The target is a cyclic nucleotide-binding protein from Rhodopseudomonas.

Target sequence: MLARDAAYEVVSTRGWLSLTPAAFRGAVLERCQLQEFGAGVPVYVIGDEAGGLYGLVKGALGIAIAPRENGPYTGHLAMPGSWFGQISAFTRQPRRVGLTTTRPTVLLHLPLHGLDEIVRCDPAAWRLFGLITIEHLDLSMGSSNDLMIRDHFKRFVAVLLRLGDCRVADPPSGQAIEIDIVHEEIAYMANVARTTAGAILRKLEAEGHLALSYRRVSILAPAALRKMLQN

Starting minibinder sequence: SDDAMFKIVEKILSRRAKEYSPGNRPKIGSQIREINYAALKLLGDEEDYKELMEAIIERLKEKGVDPEFIKLVEKQKEAALERYRKEKS

Co-folded model of the target and the binder:
């Protein structure tokens, strides 16, 4: 299978684009460019000229809110099938946030002229592109809520569940929940010390709630973990 | 196109239903209102919005969602519509 076809499969089965009509999805993919990045590479920075959309195929992304500051990763935004860049693409203003890779990353890029062609041919397509914004709003509200949890153990568990897209419900048909992440990254996202994160992960593994492997966390008991967040 | 909107908003509201409790009703309500308003602004049409929300509410009822959460969704459906009307006047 060609690398491009594999990338198309990811975004056609996961995230925003997978929920859109097939004709629209085909129009987007037809105009996309596959791009590969090393770790720690800016995809775009605050102040860059207006640009298009990016879909995550593989890897990890961080969001920079200020020129010298990065915010925490959002769990949903780090998942394959997530799309980024909508604010600048829709307003045609310079980038208001930065997007940086944290590992080797593969993205699909829809340039502005491709977006324009789709909307020109079908103005109703704006509604479909706009749905990216609704998903980001939901994710931002959920992530902010998790980060306000005062108990550091519960906060860590909440962040982990969001990274696995099982914060509120199990995945369909008992699918495995695997997160390609290192302990330091989870610690950063949950605002806990690295040693604290390691201790929590080892405890949860010993209790059978998750399995740890090289640069990966597998969530085995999401319902049990969610129950720990309840009083 | 409305099918995609339905899928995404229904998924979001279904997740909020699982988080809902009497103790967090004001917080959940505010979140629902913001999602509903964003959907209304994106649709740009009150009738399309009403049709969407009626279909979503019916789907939530079919899933056996807590009736008190359904009442909250209905309340926030109207609140988002009122906000939209004020902005157009």
């Amino acid at each position: 299978m060609l690398a491009r076809d594999a990338a198309y499969e990811v975004v056609s089965t996961r995230g925003w684009l997978s929920l859109t009509p097939a004709a629209f999805r085909g129009a987007v993919l037809e105009r996309c460019q596959l791009q590969e990045f090393g770790a720690g590479v800016p995809v775009y920075v605050i102040g860059d000229e207006a640009g298009g959309l990016y879909g995550l195929v593989k890897g990890a992304l961080g969001i920079a809110i200020a020129p010298r500051e990065n915010g925490p990763y959002t769990g949903h935004l780090a998942m394959p099938g997530s799309w980024f860049g909508q604010i600048s693409a829709f307003t045609r203003q310079p980038r208001r946030v930065g997007l940086t890779t944290t590992r080797p990353t593969v993205l699909l890029h829809l340039p502005l002229h491709g977006l324009d062609e789709i909307v020109r041919c079908d103005p109703a397509a704006w509604r479909l592109f706009g749905l990216i914004t609704i998903e980001h709003l939901d994710l931002s509200m959920g992530s902010s809520n998790d980060l306000m949890i005062r108990d550091h153990f519960k906060r860590f568990v909440a962040v982990l569940l969001r990274l696995g897209d099982c914060r509120v419900a199990d995945p369909p048909s008992g699918q495995a929940i695997e997160i390609d992440i290192v302990h330091e990254e989870i610690a950063y996202m949950a605002n806990v010390a690295r040693t604290t994160a390691g201790a929590i992960l080892r405890k949860l593994e010993a209790e059978g709630h998750l399995a740890l492997s090289y640069r990966r966390v597998s969530i085995l008991a999401p319902a049990a973990l969610r129950k720990m967040l309840q009083n | 196109s409305d099918d995609a909107m339905f899928k995404i908003v229904e998924k979001i509201l279904s997740r909020r239903a699982k988080e809902y409790s009497p103790g967090n009703r004001p917080k959940i309500g505010s979140q629902i209102r913001e999602i509903n308003y964003a959907a209304l602004k994106l649709l740009g049409d009150e009738e399309d919005y009403k049709e969407l929300m009626e279909a979503i509410i019916e789907r939530l009822k079919e899933k056996g969602v807590d009736p008190e959460f359904i009442k909250l969704v209905e309340k926030q459906k109207e609140a988002a519509l009122e906000r939209y009307r004020k902005e157009k006047s």

All structures and binding effects described here were computed rather than measured.

## Variant 1: E19L

E19L, in the binder's first helix, likely made it a tighter binder than the starting design. The glutamate had rested against target V168, and the leucine kept that contact. A hydrocarbon side chain is presumably a better neighbour for valine than a carboxylate, which is costly to shield from water. This variant became the running best.

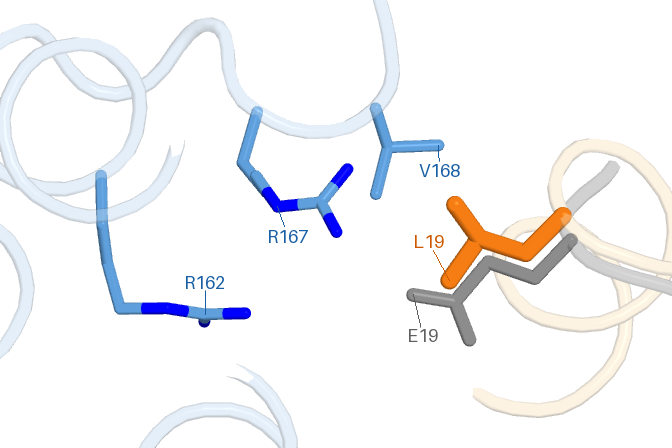
E19L, with the old side chain in gray, the new one in orange, and target R162, R167 and V168 in blue. Dashes in these pictures mark polar contacts in a single prediction; the text follows the consensus of the predictions, so the two can differ.

## Variant 2: R16N

Owing to R16N, also in the first helix, the modelled complex weakened. The arginine had formed a salt bridge with target D138 and hydrogen-bonded to its backbone. Asparagine still made a hydrogen bond to D138, but a short, neutral amide probably could not replace the charge pairing. The arginine stayed.

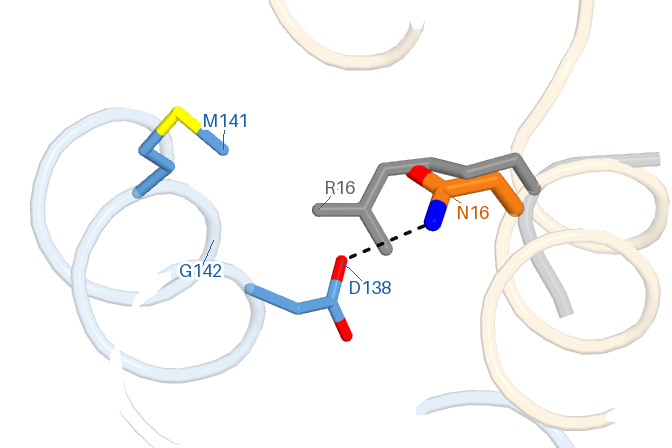
R16N beside target D138, M141 and G142.

## Variant 3: A38F

The second-helix swap A38F was predicted to weaken binding. Alanine had sat against target I134, and phenylalanine reached T133 and L137 as well. The ring may have fitted awkwardly, but the contacts alone did not explain the loss. The swap was dropped.

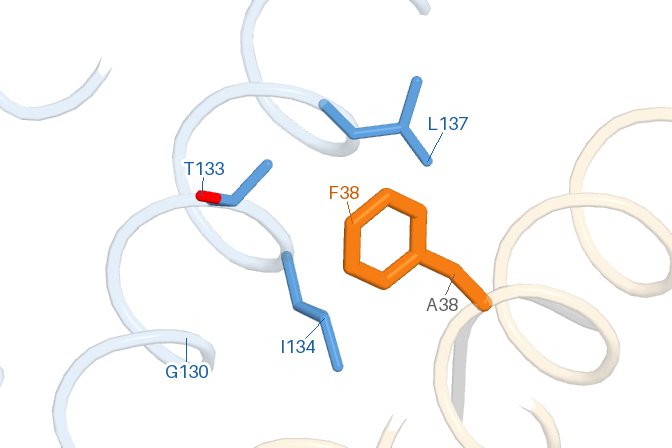
A38F with target G130, T133, I134 and L137.

## Variant 4: K18F

In the K18F variant, the computed interaction was weakened. This first-helix lysine had leaned on target V168; the phenylalanine did too, and also met target R226. Why that fared worse was unclear from the contacts, and the lysine was retained.

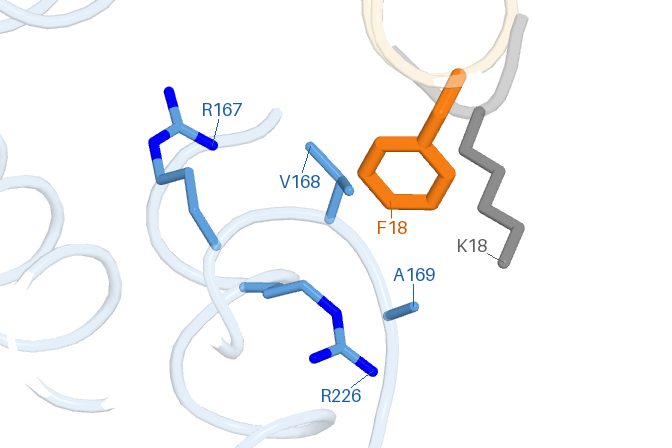
K18F near target R167, V168, A169 and R226.

## Variant 5: A4L

The predicted verdict on A4L was reduced binding. Near the start of the first helix, alanine had only grazed the target around L19, T20, P21, L128 and L131. Leucine pressed against all of these except P21. The patch is largely nonpolar, so I would suspect a lack of room before unsuitable chemistry. The alanine stayed.

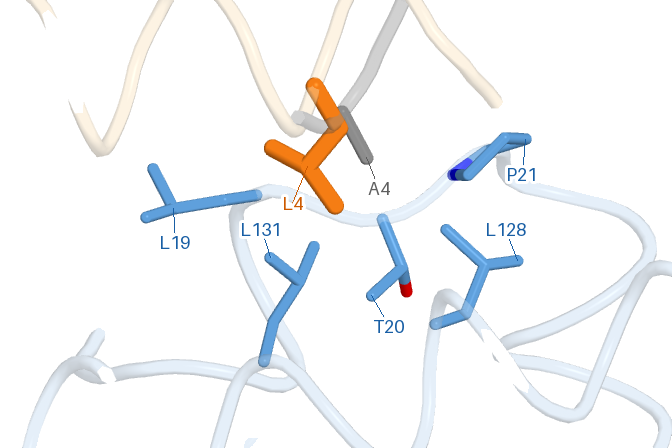
A4L among target L19, T20, P21, L128 and L131.

## Variant 6: I35L/L42Y

Adding I35L/L42Y to the second helix was expected to make binding far weaker. Binder I35 had lain against target L137, D138 and M141, and binder L42 against target R127, G130 and L131. The variant could not be placed reliably on the target, leaving no new contacts to interpret. Altered branching at 35 or a bulky phenol at 42 could each have spoiled the fit, and neither was kept.

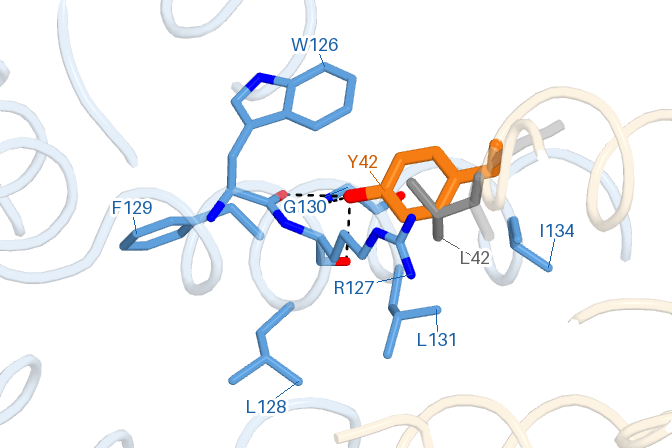
L42Y with target W126 through L131 and I134.

## Variant 7: R15L/D48S

R15L/D48S likely made the design a far looser binder than the running best. Binder R15, in the first helix, had contacted target V168, while binder D48, in the third, had just brushed target R127. Again no dependable binding geometry emerged. Both swaps removed a charge, but their effects could not be separated, and the pair was discarded.

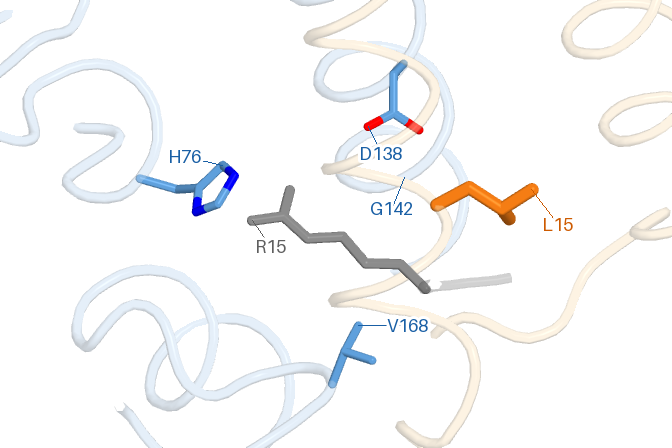
R15L, with the variant laid onto the earlier design's pose, near target H76, D138, G142 and V168.

## Variant 8: R15D/D48E

Owing to R15D/D48E, the modelled complex strengthened. Longer than aspartate by a methylene, binder E48 turned a marginal contact with target R127 into a salt bridge. Binder D15 kept the contact with target V168, although it brought a negative charge close to target D138.

Binder Q31 also gained a hydrogen bond to target N145, but that had happened in several losing variants too. The better reach to R127 was a plausible explanation, though neither swap was tested alone. Both joined E19L in the running best.

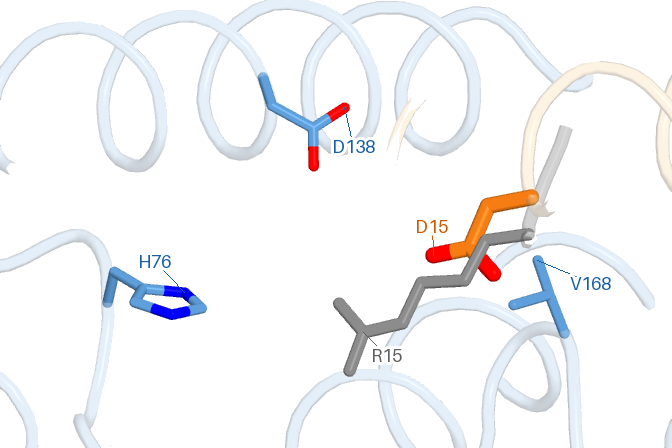
R15D beside target H76, D138 and V168.

## Variant 9: A4Q

The polar swap A4Q was predicted to weaken binding. Where alanine had skimmed the surface, glutamine settled against target P21 and L128. Contacts changed further along the interface too, with binder A38 losing its hold on target I134. Since larger side chains of both polar and nonpolar character had lost here, the position seemed to prefer a small one, and alanine remained.

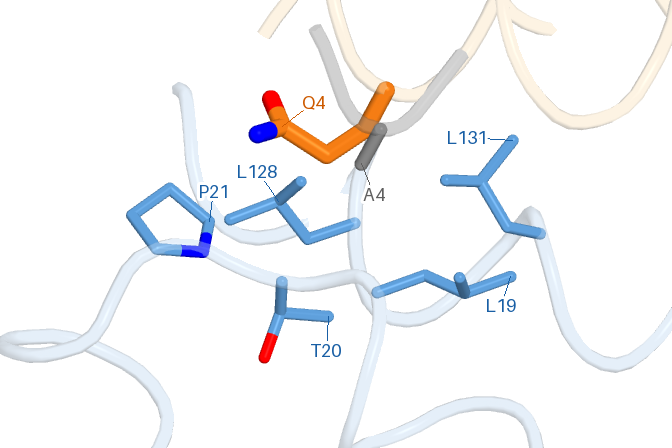
A4Q among target L19, T20, P21, L128 and L131.

## Variant 10: D15Y/E48W

In the D15Y/E48W variant, the computed interaction was greatly weakened. The tyrosine gave up target V168 and only grazed S140 and S144, while the tryptophan reduced the salt bridge with target R127 to a glancing touch. The whole binder shifted, and its I8, I35 and A38 lost contact with target E135, D138 and I134, respectively. One or both rings may have been too bulky for the original seating. Neither was carried forward.

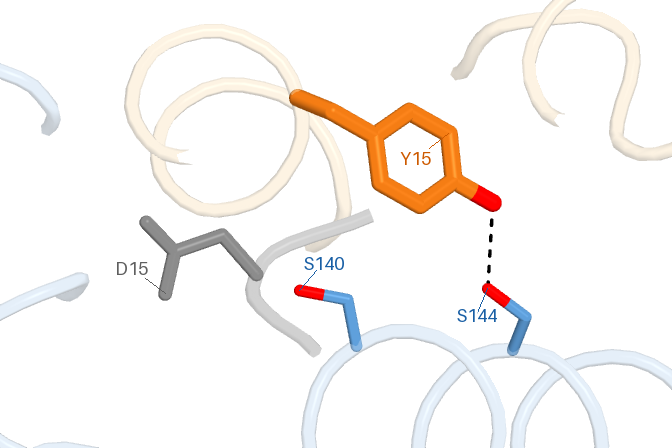
D15Y, with the old binder laid onto the new pose, near target S140 and S144.

## Variant 11: A38H

The predicted verdict on A38H was essentially unchanged binding. Histidine touched target L137, where alanine had touched I134. Size alone therefore seemed not to explain the earlier loss with phenylalanine, since a somewhat smaller, more polar ring was tolerated. The running best kept its alanine.

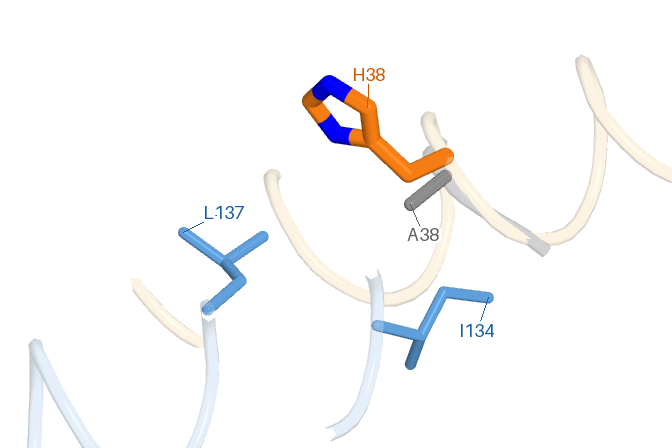
A38H beside target I134 and L137.

## Variant 12: K11R/L42I

Adding K11R/L42I was expected to make little difference to binding. In the first helix, lysine had lacked a stable partner, whereas arginine formed salt bridges with target E135 and D138. At binder position 42, isoleucine kept target G130, lost L131 and picked up R127 and I134. The swaps may have offset each other, or each may have mattered little. Neither was adopted.

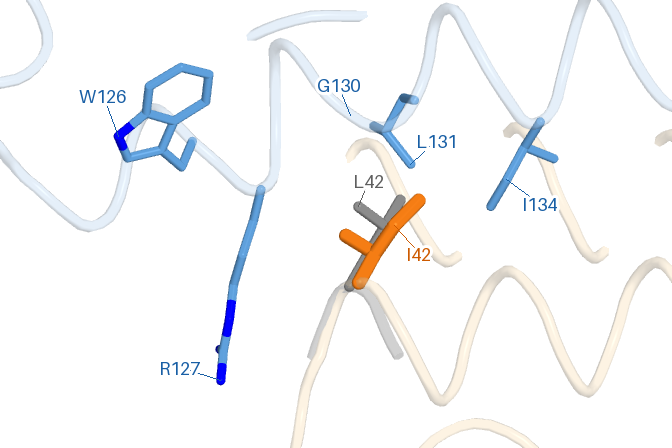
L42I with target W126, R127, G130, L131 and I134.

## Variant 13: I12D/A38M

I12D/A38M likely made the binder far looser than the running best. Binder I12, in the first helix, had rested on target D138, and aspartate there set like charges side by side. The methionine kept alanine's contact with target I134. Elsewhere, binder Q31 lost its hydrogen bond to target N145, and binder L43 no longer packed against target R127. Repulsion was the natural suspect, but the methionine could not be cleared, and both swaps were dropped.

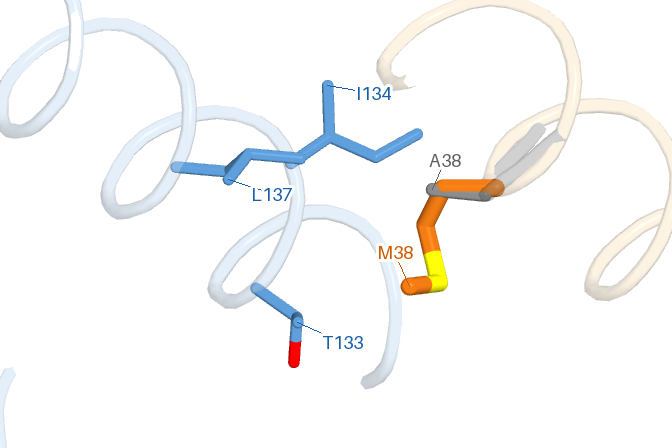
A38M beside target T133, I134 and L137.

## Variant 14: E48Q

With E48Q, the modelled complex held about as well as before. The salt bridge to target R127 became a hydrogen bond from a neutral side chain of similar length. This suggested that reaching R127 with a polar group mattered more than carrying a charge. Glutamate stayed in the running best.

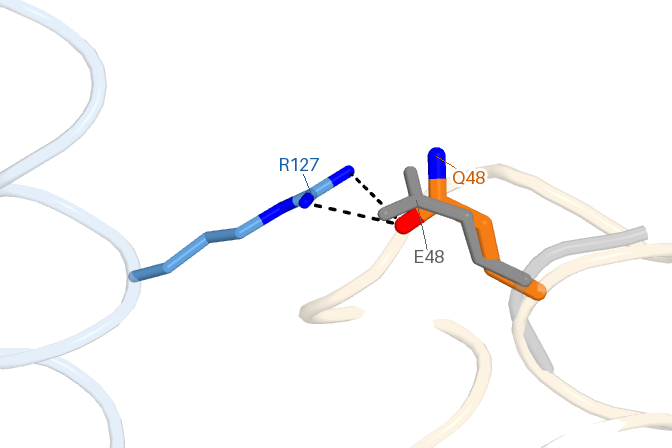
E48Q beside target R127.

## Variant 15: R25A

The second-helix truncation R25A was predicted to leave binding much as it was. Neither arginine nor alanine made a lasting contact with the target, so there was probably little at stake. The swap was not retained.

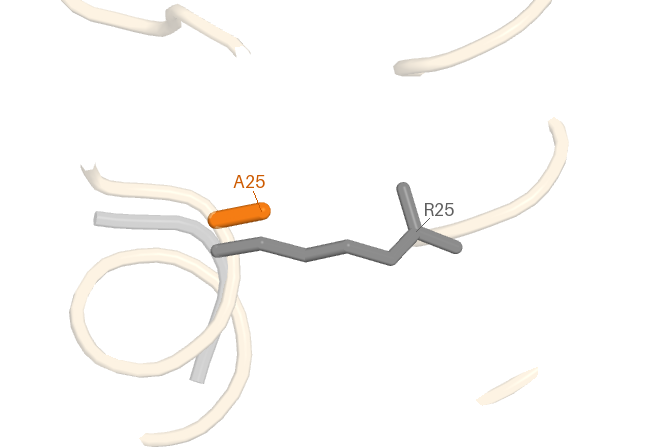
R25A, with no target residue close enough to be drawn.

## Variant 16: I35Y/A38F

In the I35Y/A38F variant, the computed interaction was much weakened. Tyrosine kept isoleucine's contacts with target L137, D138 and M141 and added a hydrogen bond to D138, but lost I134. The phenylalanine also let go of I134 and found no consistent partner, and the bond from binder Q31 to target N145 disappeared. Two large rings a helical turn apart may have crowded each other. A38F had already lost on an earlier background, so the tyrosine's share was uncertain. The pair was rejected.

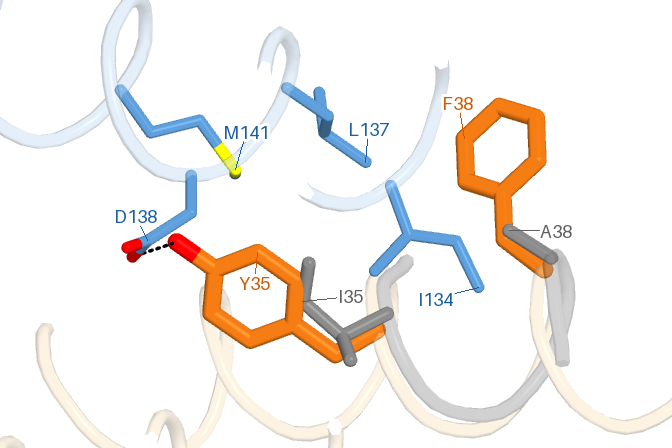
I35Y/A38F with target I134, L137, D138 and M141.

## The final design

The best design overall carried R15D/E19L/D48E. It was predicted to bind far better than the starting design, with a confidently modelled interface.

Final sequence: SDDAMFKIVEKILSDRAKLYSPGNRPKIGSQIREINYAALKLLGDEEEYKELMEAIIERLKEKGVDPEFIKLVEKQKEAALERYRKEKS

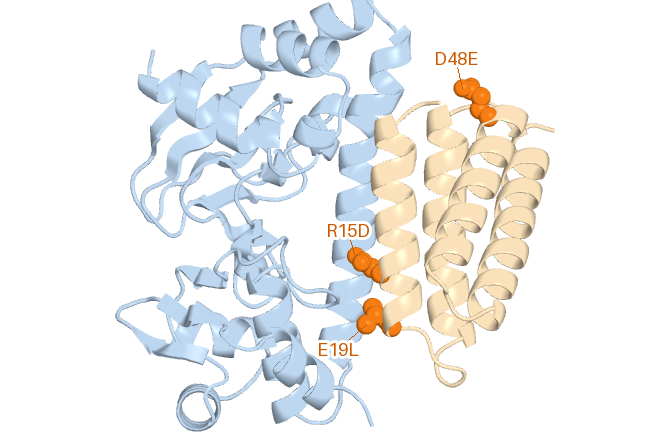
The final complex, with the target in pale blue, the binder in pale orange, and side chains that differ from the start as orange spheres.

## What this target wants

The predictions favored a nonpolar binder face built from modestly sized side chains. On the first helix, M5 and I8 covered target L131, and I12 lay against target D138. On the second, I35 spanned target I134, L137, D138 and M141, with A38 on target I134 and L42 on target G130 and L131. Leucine at binder position 19, against the target's loop residue V168, was the only improvement traced to a single swap.

Around that face, they favored polar side chains with enough reach: binder R16 paired with target D138, binder Q31 hydrogen-bonded to target N145, and glutamate or glutamine at binder position 48 met target R127, which also bonded to the backbone of binder L43. Aspartate at binder position 15 was accommodated near D138, though its own contribution was never isolated.

They argued against enlarging binder A4, replacing R16 with a short neutral residue, or putting phenylalanine at 18 or 38. Aromatics at 15, 35, 42 and 48, aspartate at 12, and R15L/D48S also looked best avoided, although that evidence came only from paired swaps. Touching more of this target was not enough to improve predicted binding; the side chain apparently had to suit its site in size and chemistry.